# Shaping a minibinder for a Paucilactobacillus DUF2187 protein

The site on this DUF2187 domain-containing protein from Paucilactobacillus posed a problem of mixed chemistry. Aromatic and aliphatic side chains lay among acidic, basic and polar ones, so a binder had to cover hydrophobic surface without stranding polar groups away from water.

Target sequence: MNNGNDNEEEVEEKFKIGDTLTCKKFGSLEHDFTGEIEKVYENSVLVNITEFDDEDQMAVSELNKRAIVRKSEIEIIE

Starting binder, a helical design of 86 residues: QSEEELEEKIKELAKEIARKTGYNSAALVEQIFEAVDDPKEREEIASELAGESKTKNYVYRFLIARKSGDLKEALKYGKKLIKLLQ

The two are predicted to dock like this:
Amino acid sequence: MNNGNDNEEEVEEKFKIGDTLTCKKFGSLEHDFTGEIEKVYENSVLVNITEFDDEDQMAVSELNKRAIVRKSEIEIIE
Amino acid sequence: QSEEELEEKIKELAKEIARKTGYNSAALVEQIFEAVDDPKEREEIASELAGESKTKNYVYRFLIARKSGDLKEALKYGKKLIKLLQ
Repeated sequence: MNNGNDNEEEVEEKFKIGDTLTCKKFGSLEHDFTGEIEKVYENSVLVNITEFDDEDQMAVSELNKRAIVRKSEIEIIE
Repeated sequence: QSEEELEEKIKELAKEIARKTGYNSAALVEQIFEAVDDPKEREEIASELAGESKTKNYVYRFLIARKSGDLKEALKYGKKLIKLLQ
């Protein structure tokens, strides 16, 4: 029985600049990849890709090592 | 003047821009449209990707406008980009 004062329900922003995230494959990237958050927007994050599957080398080069990922497609790491 | 004429000019500009810059930014613009539904957020992201590079700014704005169907805006930035590259 906890609780508190839950006057409103807010999703606390979990994504902070500099955080490292594992991101699900998306768009031209055919494998999951790791990125470091460069910027957080309302519904997405811009990450700098730091680790990726060798099969995605060309795609990562075309993206200049950046990816735009929906917040809902990033798994929360505990 | 007509939509058909604008589309043809934009197509020619896109070919020339790709040849002159070698930039292949279309993949990232596709991601922006797939990941983000809000046009304002799309523009914020494009601004961040361009940083202080005028060339990149014009490339992203051209591609976003073209993908959005905003033919006048696409033509505007395509022309600015070609002039910048000369």

All structures and binding effects described here were computed, and none was tested experimentally. Each round altered the running best, initially the starting design.

## Round 1: K9E

K9E, in binder helix 1, left predicted binding essentially unchanged and was not kept. Neither lysine nor glutamate made a lasting contact with the target, which probably explains why reversing the charge mattered so little.

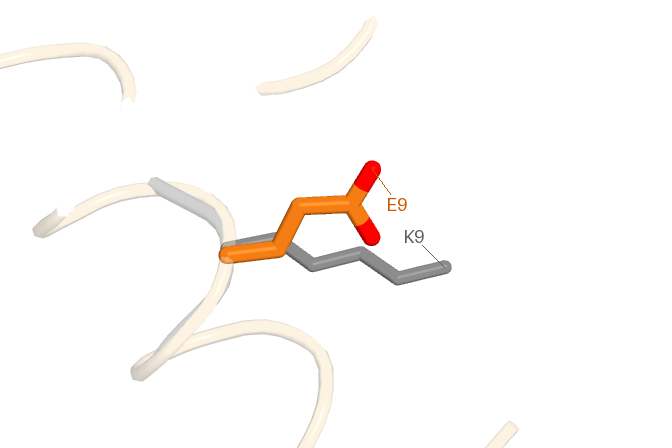
K9E is shown with the old binder overlaid on the new pose, the old side chain gray and the new orange, with no target residue (blue in close-ups) near enough to draw. Each close-up shows one of several predicted models, with close polar atoms joined by dashes; a bond that most other predictions lack is treated as absent in the text.

## Round 2: E34D

With E34D in helix 2, predicted binding was about the same, and glutamate stayed. The shorter aspartate lost contact with target F26 but preserved the hydrogen bond from its backbone to target R70, suggesting that the side-chain contact contributed little.

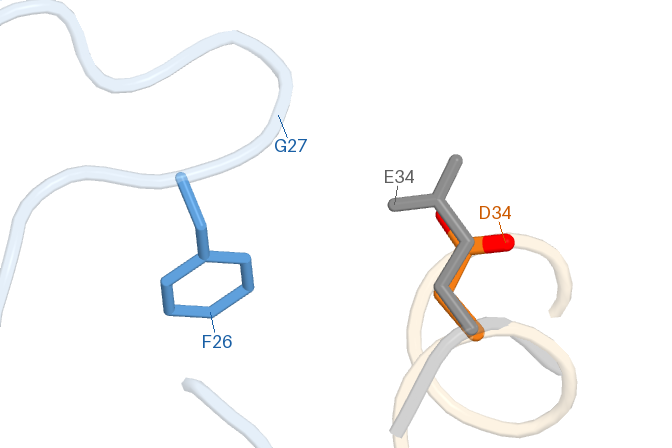
E34D is shown beside target F26 and G27.

## Round 3: L28Q

L28Q, in helix 2, was predicted to improve binding and gave a new running best. Leucine had rested against target L63. Glutamine kept that contact and added a hydrogen bond to the L63 backbone, a likely source of the gain, since leucine's hydrocarbon side chain cannot form one.

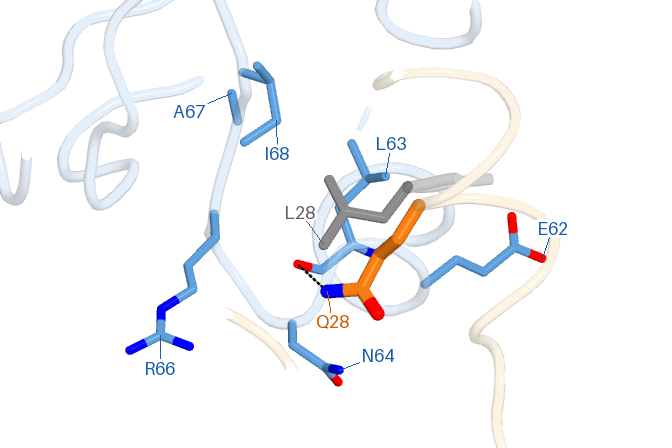
L28Q appears with target residues including E62, L63 and R66.

## Round 4: A27L

The helix 2 substitution A27L made no appreciable difference to predicted binding and was dropped. Alanine had only grazed target E62 and L63, whereas leucine lay against both and reached target S28. More contact did not by itself make a better design.

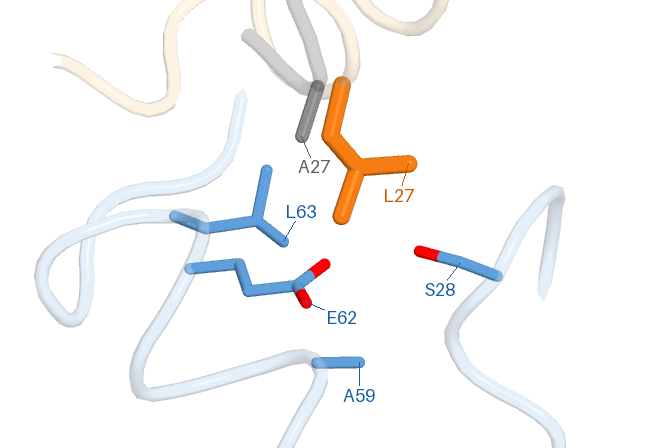
A27L is drawn with target S28, A59, E62 and L63.

## Round 5: A27M and E41M

Pairing A27M with E41M in helix 3 produced a far poorer predicted binder, which was discarded. M27 found no steady partner. Binder E41 had hydrogen-bonded to the side chains and backbones of target N43 and S44, while methionine retained only the contact with target Y41. Losing that polar network plausibly outweighed any relief of repulsion from target E42, although neither substitution was tested alone.

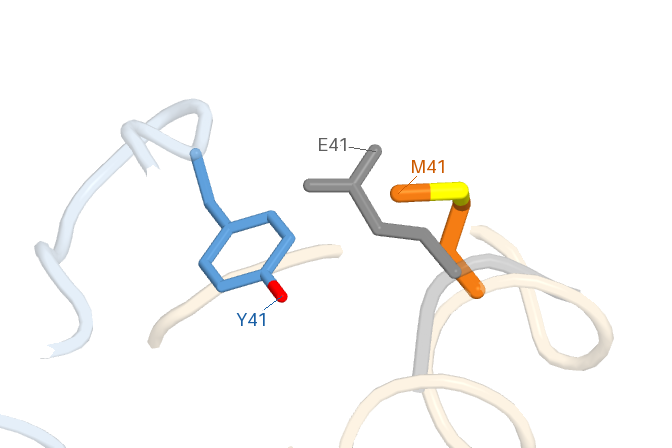
E41M is shown near target Y41, with the old binder overlaid on the new pose.

## Round 6: V36T

Predicted binding stayed level after V36T, in the loop following helix 2, so the running best stood. Valine had brushed target S44, I68 and R70, and the similarly sized but polar threonine brushed N43 and R70. Elsewhere, binder N24 lost contact with target E62, and binder L49 with target L46, at no evident net cost.

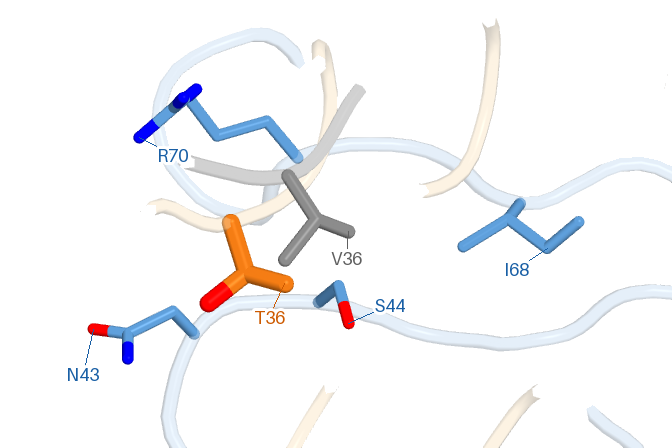
V36T appears with target N43, S44, I68 and R70.

## Round 7: A27G, Q31R, I32N and P39A

A27G, Q31R and I32N in helix 2, together with P39A in helix 3, greatly reduced predicted binding and were rejected. The variant could not be placed reliably on the target. Binder Q31 had hydrogen-bonded to the backbone of target I68, and binder I32 had leaned on the same residue. Adding charge and polarity beside this hydrophobic side chain may have hurt, as may glycine's tendency to loosen helices.

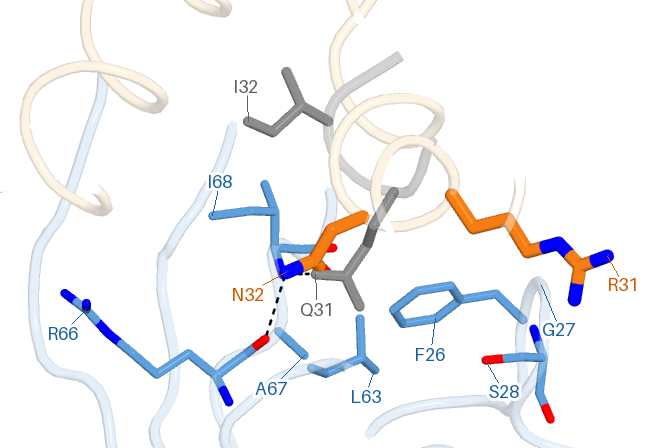
Q31R and I32N are drawn with target residues including F26, L63 and I68.

## Round 8: I32M, A35E, D37H and I45R

The combination of I32M, A35E, D37H and I45R was far inferior by the score and was set aside. No dependable binding orientation emerged. Binder I32, A35 and I45 had clustered around target I68, while binder D37 formed a salt bridge with target R70. The substitutions probably forced charges into that nonpolar cluster and removed the acid facing R70, but their separate effects were unresolved.

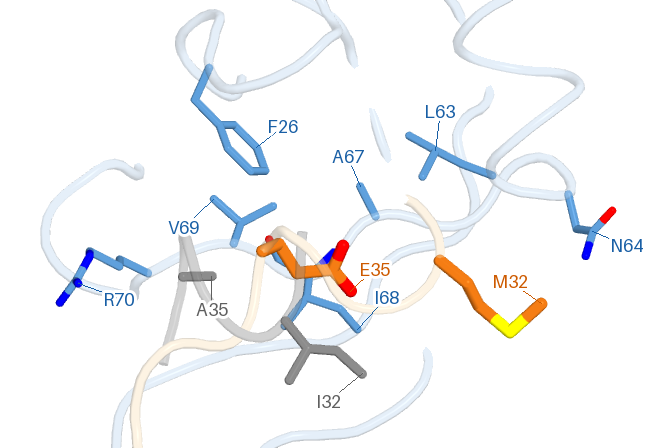
A35E and I32M are overlaid on the earlier pose, near target residues including F26, I68 and V69.

## Round 9: Q31N and E34K

Q31N and E34K, both in helix 2, yielded a better predicted binder and were carried forward. The shorter N31 still met target F26 and I68 and bonded to the I68 backbone, but no longer reached target L63 or A67. K34 preserved the backbone hydrogen bond to target R70, while binder Q28 lost its bond to target L63. These contacts did not explain the improvement.

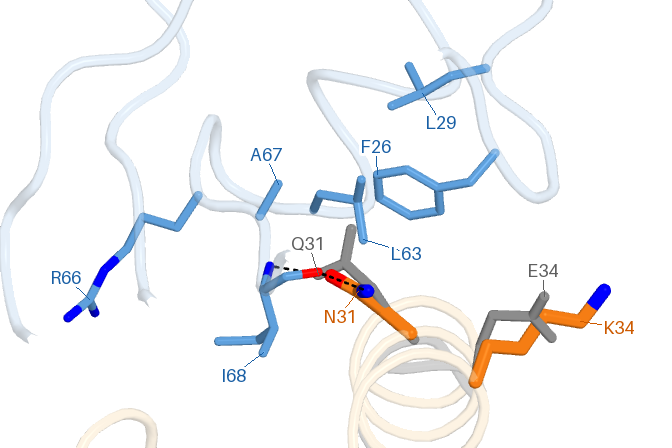
Q31N and E34K appear with target residues including F26, L63, A67 and I68.

## Round 10: Q28F, N31Q, D37E and E48D

Together, Q28F, N31Q, D37E and E48D were predicted to impair binding severely, and none was kept. The pose was too uncertain to assign new contacts. Phenylalanine may have been too bulky beside target L63, and changing the acids' lengths may have strained the salt bridges from binder D37 to target R70 and from binder E48 to target K39 and R66.

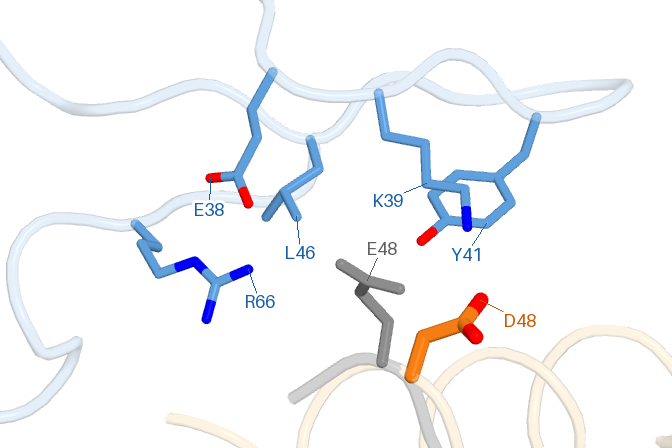
E48D is overlaid on the earlier pose beside target E38, K39, Y41, L46 and R66.

## Round 11: V36W

V36W was predicted to destabilize the complex greatly, so valine remained. Tryptophan pressed against target R70, which valine had only skimmed, and the binder shifted. Binder D37 lost its salt bridge to R70, and binder A35 lost contact with target I68. This loop position apparently lacked room for a large ring.

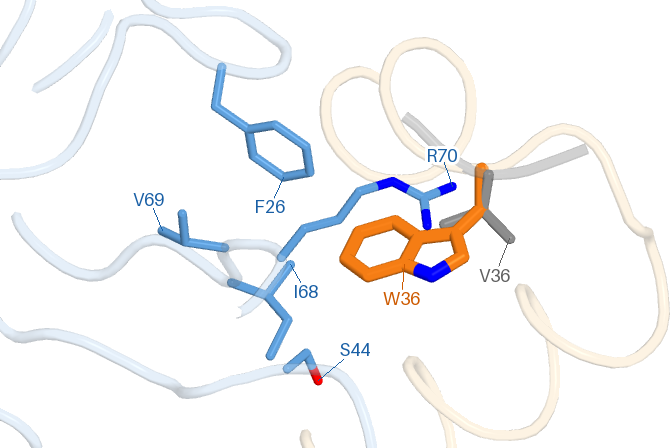
V36W is shown with target residues including I68 and R70, with the old binder overlaid on the new pose.

## Round 12: A35L

A35L, at the end of helix 2, sharply reduced predicted binding and was rejected. Alanine had sat against target I68, and leucine additionally reached target F26 and R70, with new contacts forming elsewhere to target R66. However, binder N31 stopped packing against I68, and the salt bridge from binder D37 to R70 broke. As in round 11, added bulk seemed to displace more useful interactions.

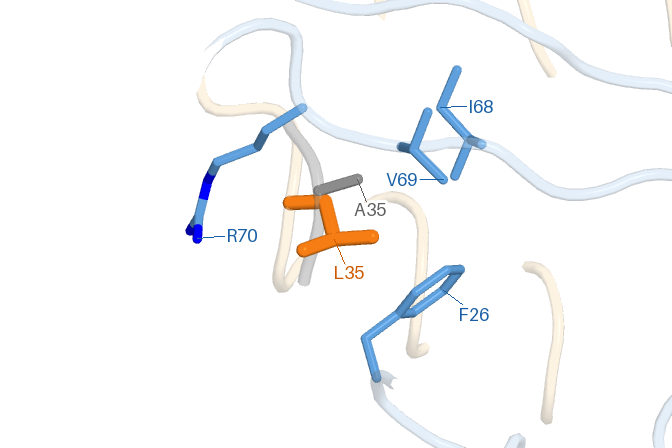
A35L is drawn with target F26, I68, V69 and R70.

## Round 13: E8K, V36T, T55A and K79R

Predicted binding improved with E8K, V36T, T55A and K79R, and this variant became the running best. Binder positions 8, 55 and 79, in helices 1, 4 and 5, had no persistent target contact before or after. T36 lightly touched target N43 and R70, as it had without benefit in round 6. The contacts offered no clear explanation, and no single substitution could be credited.

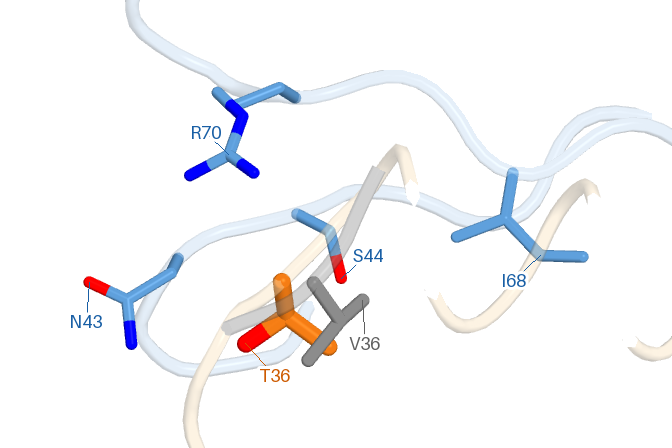
V36T is shown among target N43, S44, I68 and R70.

## Round 14: Q28R, I32L, D37E and E41L

A much poorer predicted binder resulted from Q28R, I32L, D37E and E41L, and it was discarded. No trustworthy pose was found. Leucine could not reproduce the hydrogen bonds from binder E41 to target N43 and S44, echoing round 5, while D37E altered the reach toward target R70. Either could have contributed, as could the other two substitutions.

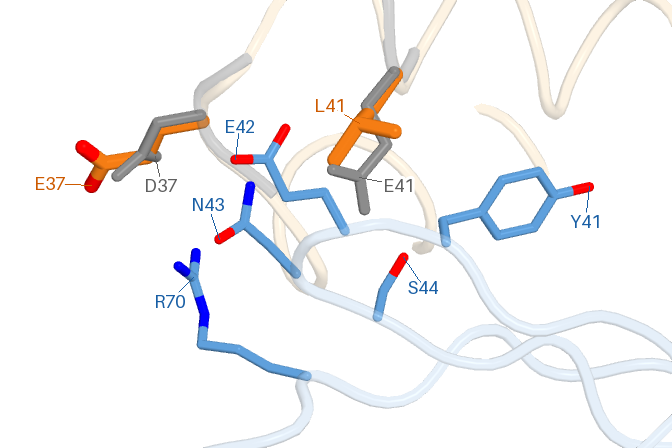
E41L and D37E are overlaid on the earlier pose with target Y41, E42, N43, S44 and R70.

## Round 15: E48D

On its own, E48D in helix 3 left predicted binding roughly unchanged and was not adopted. Aspartate kept the salt bridge to target K39 and lost the one to target R66, but hydrogen-bonded to target Y41 and no longer lay close to the acidic target E38. Binder N31 also moved from target F26 and I68 to target S28. Gains and losses may have balanced.

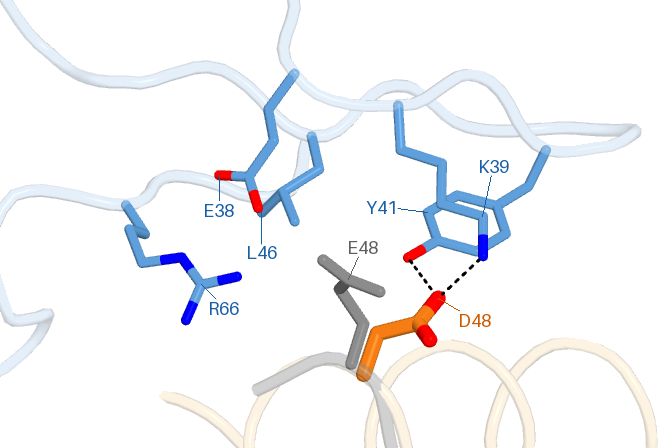
E48D appears with target E38, K39, Y41, L46 and R66.

## Round 16: A27I

A27I was predicted to stabilize the complex and was kept. Alanine had scarcely reached target L63, whereas isoleucine rested against target E62. Binder Q28 gained a hydrogen bond to the backbone of target R66, and binder N31 exchanged target F26 and I68 for target G27 and a bond to the S28 backbone. Since leucine had contacted E62 without benefit in an earlier design, isoleucine's branching or the changed surroundings may have mattered more than hydrophobicity alone.

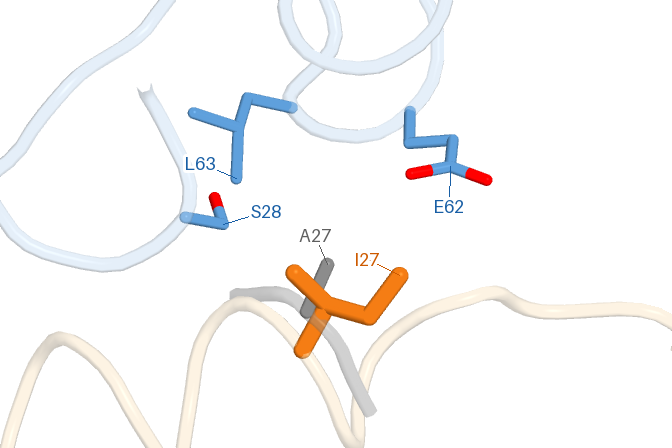
A27I is drawn beside target S28, E62 and L63.

## The resulting design

The overall best came from round 16 and was a far better predicted binder than the start. It carried E8K, A27I, L28Q, Q31N, E34K, V36T, T55A and K79R.

Final sequence: QSEEELEKKIKELAKEIARKTGYNSAIQVENIFKATDDPKEREEIASELAGESKAKNYVYRFLIARKSGDLKEALKYGRKLIKLLQ

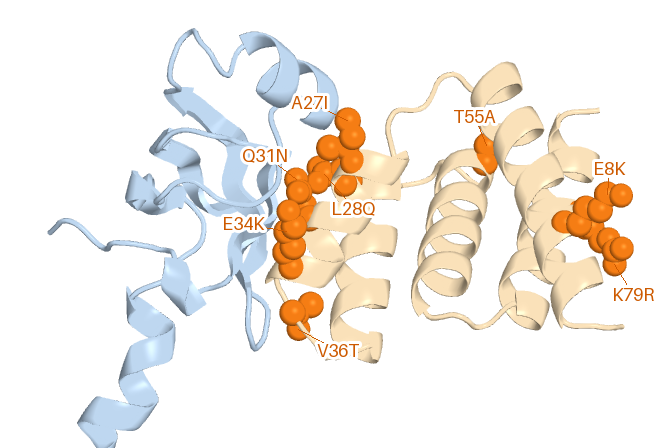
The whole complex shows the target in pale blue and the binder in pale orange, with side chains that differ from the start as orange spheres.

## What this target wants from a binder

The predictions favored a compact nonpolar center, with binder A35 against target F26 and I68, binder I45 against target Y41 and I68, and binder L49 against target L46. Acids flanked it: binder D37 paired with target R70, and binder E41 hydrogen-bonded to target N43 and S44. Every variant replacing either acid fared far worse, though always alongside other substitutions. Binder position 48, facing target K39 and R66, accepted glutamate or aspartate.

Along binder helix 2, the predictions favored isoleucine at 27 and amides able to reach the target backbone at 28 and 31. Position 34 bonded to target R70 through its own backbone and tolerated either charge.

The models argued against bulk at binder positions 35 and 36, where larger side chains gained contacts but cost the salt bridge to target R70. Less directly, they argued against charges crowded around target I68 and against hydrophobic replacements for binder E41.